# A minibinder against a Pleosporomycetidae polyketide cyclase/dehydrase

Target, polyketide cyclase/dehydrase: MSIVTTIDIASPPSQVRDKFLDFASLSKWHTSFFLSITPHGTLGPGQKLLVHFATGGQKMNPVIQQNTPTAFAWTGSIPFLFTGTHYFLFEESTAVPGGCRLTHSEEFSGALGWLMGGNAVAKQVGFAEKTRKGFEVFNADLKVACEKGD

Starting minibinder: GVFPLDDEELDALFRFIGMMIRRSPAFYKVYGEEFAKLVDAHEKAHKENDPEKIAAARRKLAEALEVLDPEELRKKYPKELAEAEADVREVIAQ

All structures and effects on binding here are computed, so they are plausible estimates rather than measurements.

## Helix 4 and the N-terminal loop

The first variant, E66→D in binder helix 4, is predicted to roughly match the starting design, which remains our reference. The shorter acid still rests against target K59. The pose shifts, with binder F3 leaving target F53 and Q58 for F108 and F127, but to no net advantage.

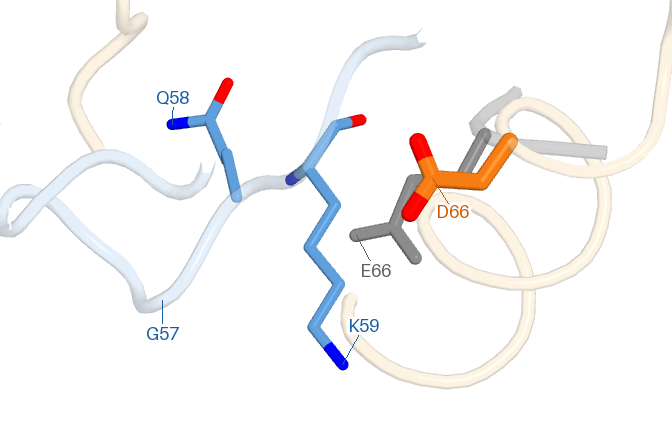
E66→D beside target G57, Q58 and K59, with the old side chain gray, the new one orange and target residues blue. Throughout, dashed lines are the polar contacts of just the one model drawn; the text follows the consensus of the predictions, so the two can differ.

If we introduce F3→E in the binder's N-terminal loop, predicted binding becomes far weaker. In the reference, the ring lies against target F53, Q58, K59, M60 and I78. The variant cannot be placed reliably, so its contacts are unknown, but a carboxylate is probably a poor substitute among these largely nonpolar neighbors.

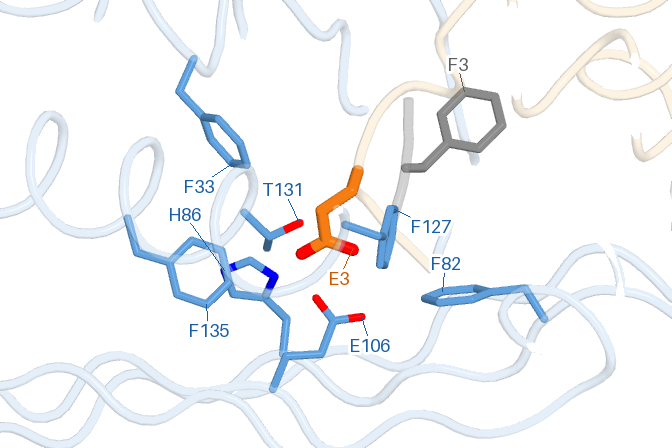
F3→E, with target F33, F82, H86, E106 and F127.

Modeling suggests that with L5→F the binder keeps about the same affinity. The backbone hydrogen bond to target Q58 survives, and the ring adds contact with target I78 and L112. The extra packing brings no clear benefit, so leucine stays.

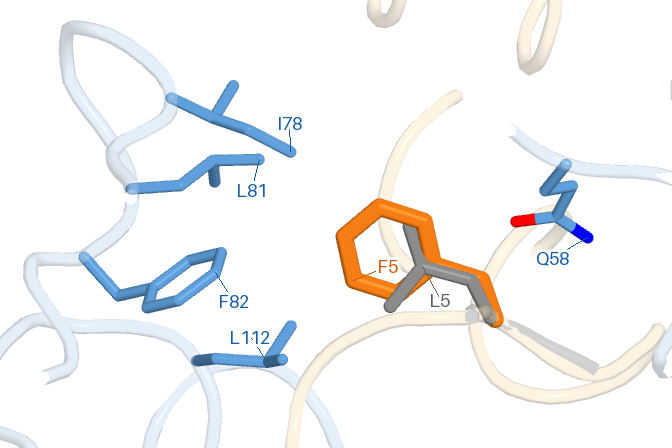
L5→F, with target Q58, I78, L81, F82 and L112.

## Around the target's P79–F80 loop

Predicted affinity improves with P70→E in binder helix 5. Proline simply leans on target P79, whereas glutamate keeps that contact and can also accept a hydrogen bond from target S77. The pose shifts too, bringing binder V2 to target M60 and G76, and binder F3 to target F108. Since F3 moves similarly with E66→D to no benefit, the hydrogen bond is the likelier explanation. This variant becomes the reference.

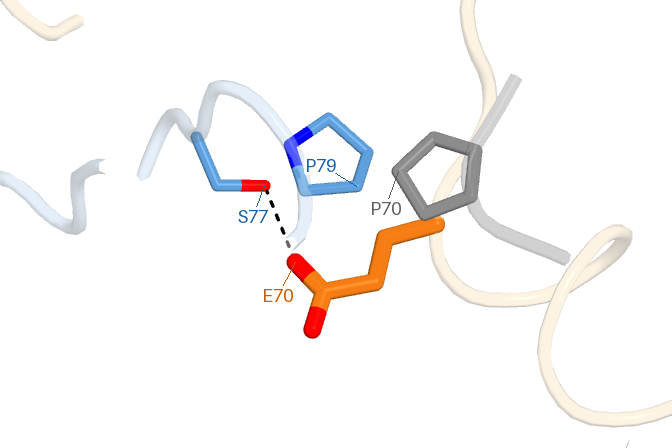
P70→E, with target S77 and P79.

The variant carrying F27→Q in binder helix 2 is predicted to underperform the new reference. Glutamine still touches target F80, and binder F16 picks up target A111. A polar amide presumably makes a poorer partner for the target's ring than another aromatic does, so F27 is kept.

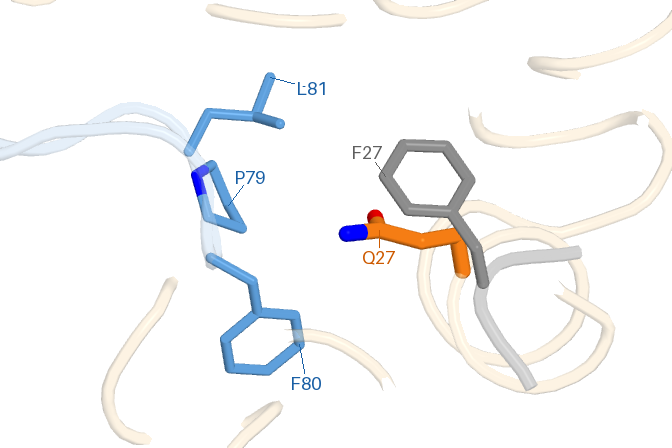
F27→Q, with target P79, F80 and L81.

If we try L5→F again, now alongside E70, computed binding holds steady. The backbone still bonds to target Q58 and the ring reaches target I78, while binder F3 gains target T131 and F135. In neither background does the larger side chain pay off, and it is not carried forward.

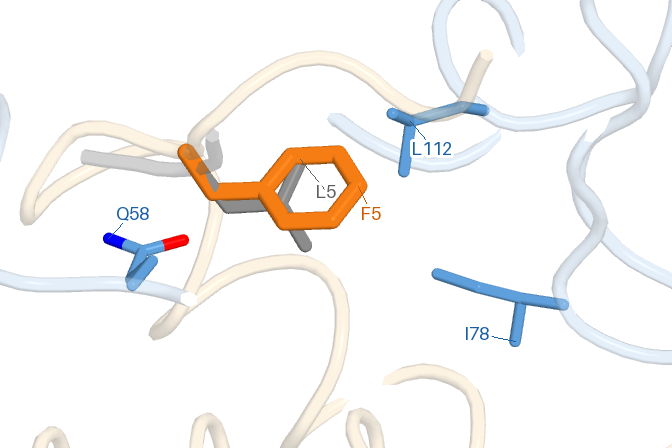
L5→F, with target Q58, I78 and L112.

Modeling suggests a large gain in affinity upon L81→S in binder helix 6. Both side chains touch target F80, but their surroundings differ. Binder E70 now lies against F80 and hydrogen-bonds to its backbone, while binder F27, Y31 and E85 draw away from that ring. Binder V2 also gains target I78. The smaller residue may give the target loop room to settle against E70. This becomes the reference, carrying both E70 and S81.

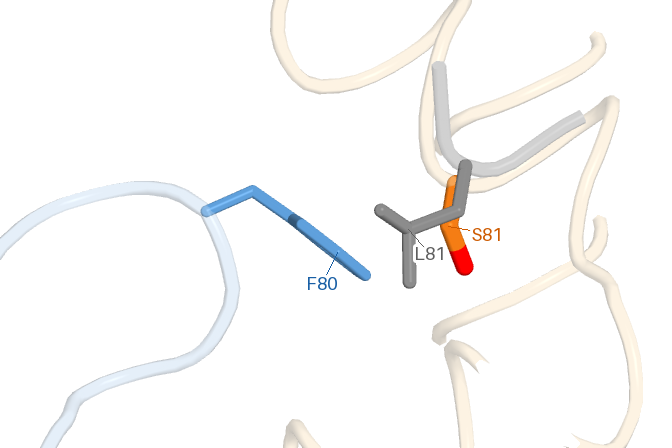
Binder L81→S, with target F80.

Expected affinity is essentially unaltered by V30→L in binder helix 2. Either aliphatic side chain meets target F80, while the variant loses the contacts of binder F3 with target E106 and binder L73 with target P79. Valine seems large enough for the job, and it stays.

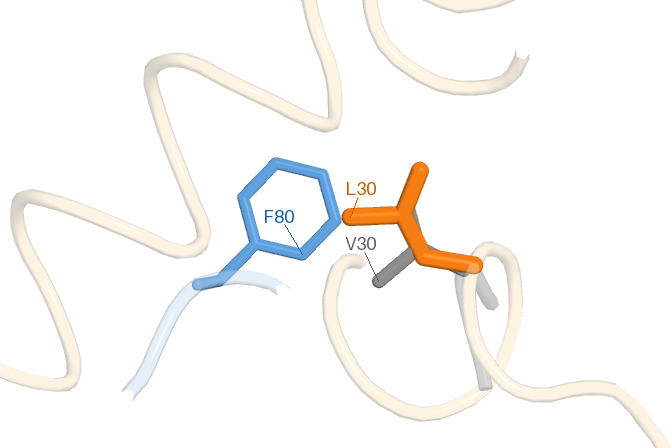
V30→L, with target F80.

## The N-terminal residues and helix 5

With F3→A, the binder is predicted to fall far below the reference. The ring now sits among target E106, F108, F127 and T131, of which alanine reaches only F127. The neighbors rearrange as well: binder P4 trades target F33 for Q58, and binder L5 trades target F127 for I78. Together with F3→E, this suggests that the site needs nonpolar bulk, since removing the ring is costly even when no charge is added.

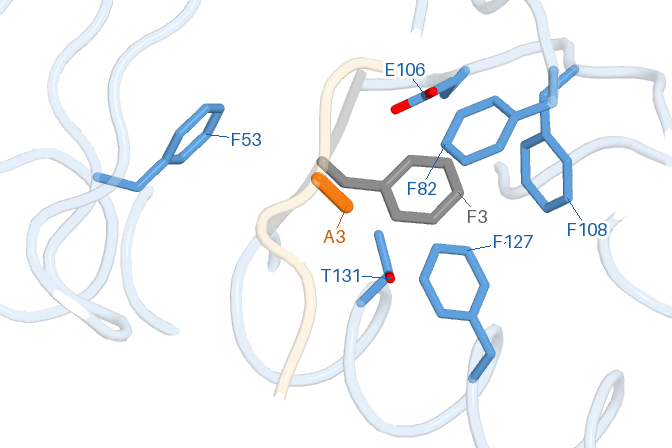
F3→A, with target E106, F108, F127 and T131.

If we make the change R74→K in binder helix 5, we can expect much the same binding. Both long, basic side chains lie against target F80, and the other contacts persist. The guanidinium group appears to offer nothing special here, and the reference is unchanged.

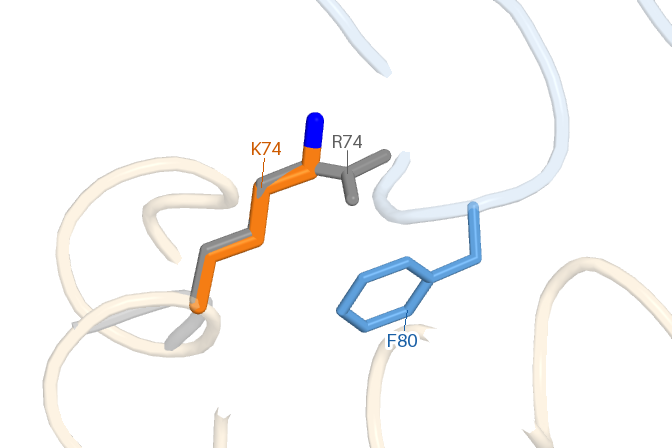
R74→K, with target F80.

Modeling suggests that the binder retains its affinity upon G1→Y. Glycine makes main-chain hydrogen bonds with target strand residues W74 and G84. Tyrosine pairs instead with the backbone of target G76, bonds to Q58, and lies against I78 and F82. Binder V2 loses its own hold on those same nonpolar residues, so the ring may largely replace packing that already existed. Glycine stays.

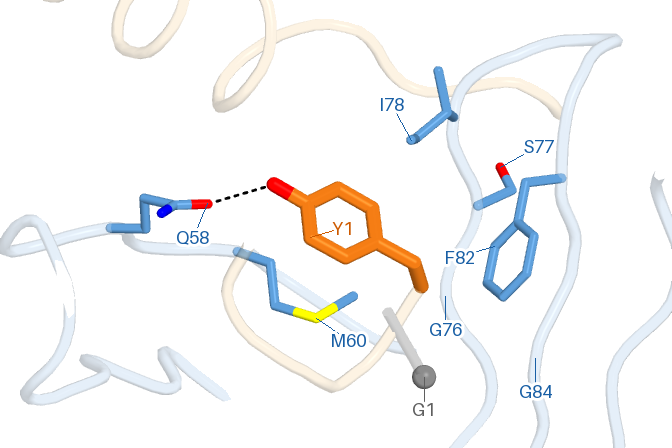
G1→Y, with target Q58, G76, I78 and F82.

Predicted affinity is severely compromised by E70→Q. Glutamine is nearly the same size and still touches target P79, but it loses the hydrogen bonds to target S77 and the F80 backbone, along with the packing against F80. Farther away, binder G1 loses its bond to target W74. A carboxylate accepts hydrogen bonds through both oxygens, which probably suits this loop in a way that neither the neutral amide nor the original proline can. E70 is kept.

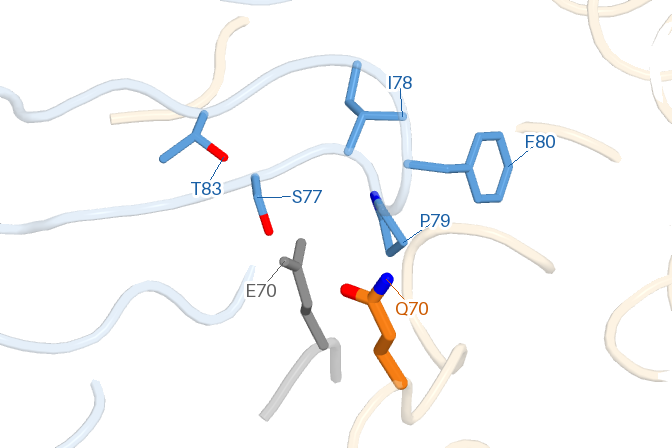
E70→Q, with target S77, P79 and F80.

## Charge along the interface

The variant with D6→L in the binder's N-terminal loop is predicted to stand level with the reference. A salt bridge to target K130 gives way to packing against that lysine. Either the ion pair contributes little or the nonpolar contact compensates for it. Aspartate remains.

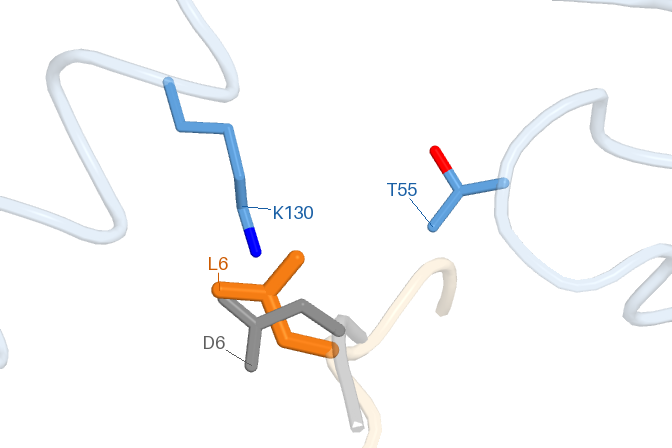
D6→L, with target T55 and K130.

If we introduce E85→F in binder helix 6, modeled binding is again steady. Glutamate only grazes target F80, whereas phenylalanine makes fuller contact, and binder Y31 returns to that ring too. As with V30→L, more hydrophobic bulk around F80 earns nothing evident, and the change is set aside.

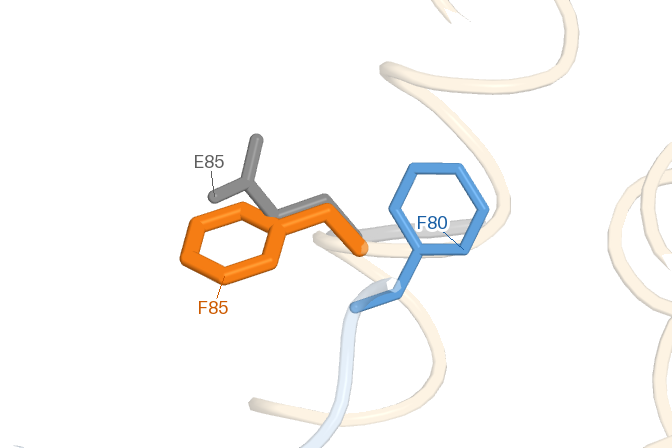
E85→F, with target F80.

Modeling suggests that affinity is about the same upon G1→D. In place of glycine's main-chain pairing, aspartate touches target F53 and M60, hydrogen-bonds to H86, and bonds through its backbone to E106. It also brings its negative charge near that glutamate, which may offset the gains. Binder F3 moves from target E106, F108 and F127 back to F53 and Q58. The reference stands.

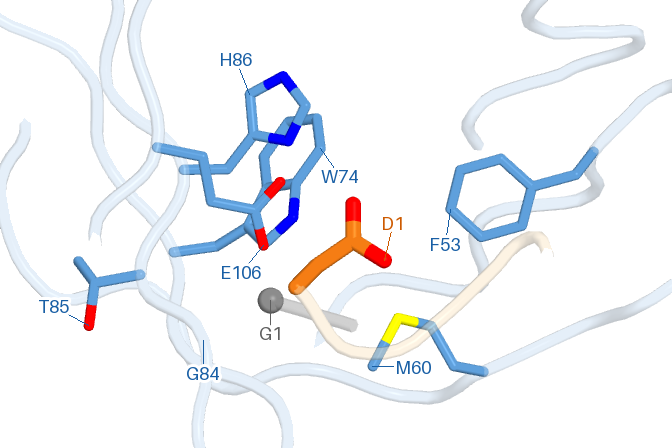
G1→D, with target F53, M60, H86 and E106.

## The interface as a whole

The best design of the series combines P70→E and L81→S. It ranks far above the start in predicted binding, and its interface is modeled with confidence.

Its sequence: GVFPLDDEELDALFRFIGMMIRRSPAFYKVYGEEFAKLVDAHEKAHKENDPEKIAAARRKLAEALEVLDEEELRKKYPKESAEAEADVREVIAQ

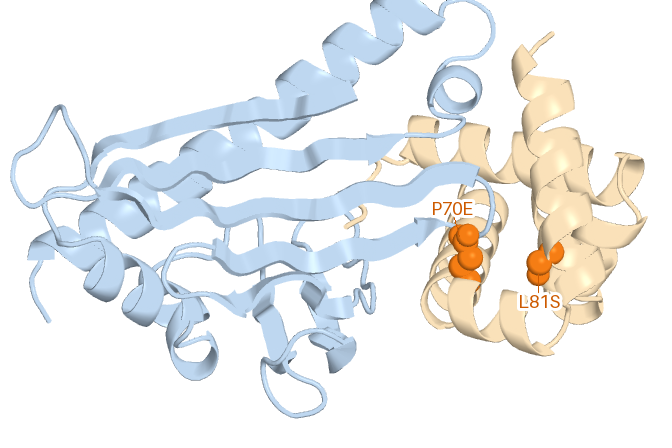
The final complex, with the target pale blue, the binder pale orange, and binder E70 and S81 as orange spheres.

The predictions favor a binder anchored by its N-terminal loop and by helix 5. In the loop, position 3 wants a large nonpolar side chain, here a phenylalanine that sits by target F108, F127 and T131. In helix 5, position 70 wants a glutamate able to hydrogen-bond to target S77 and the F80 backbone. In support, serine is much preferred to leucine at binder position 81, apparently because it leaves room for the target loop, and phenylalanine is preferred to glutamine at position 27.

The changes to avoid are those that remove the ring at binder position 3 or 27, or the carboxylate at 70. Binder positions 1, 5, 6, 30, 66, 74 and 85 tolerate the replacements tried, but extra contacts at these sites do not translate into tighter predicted binding.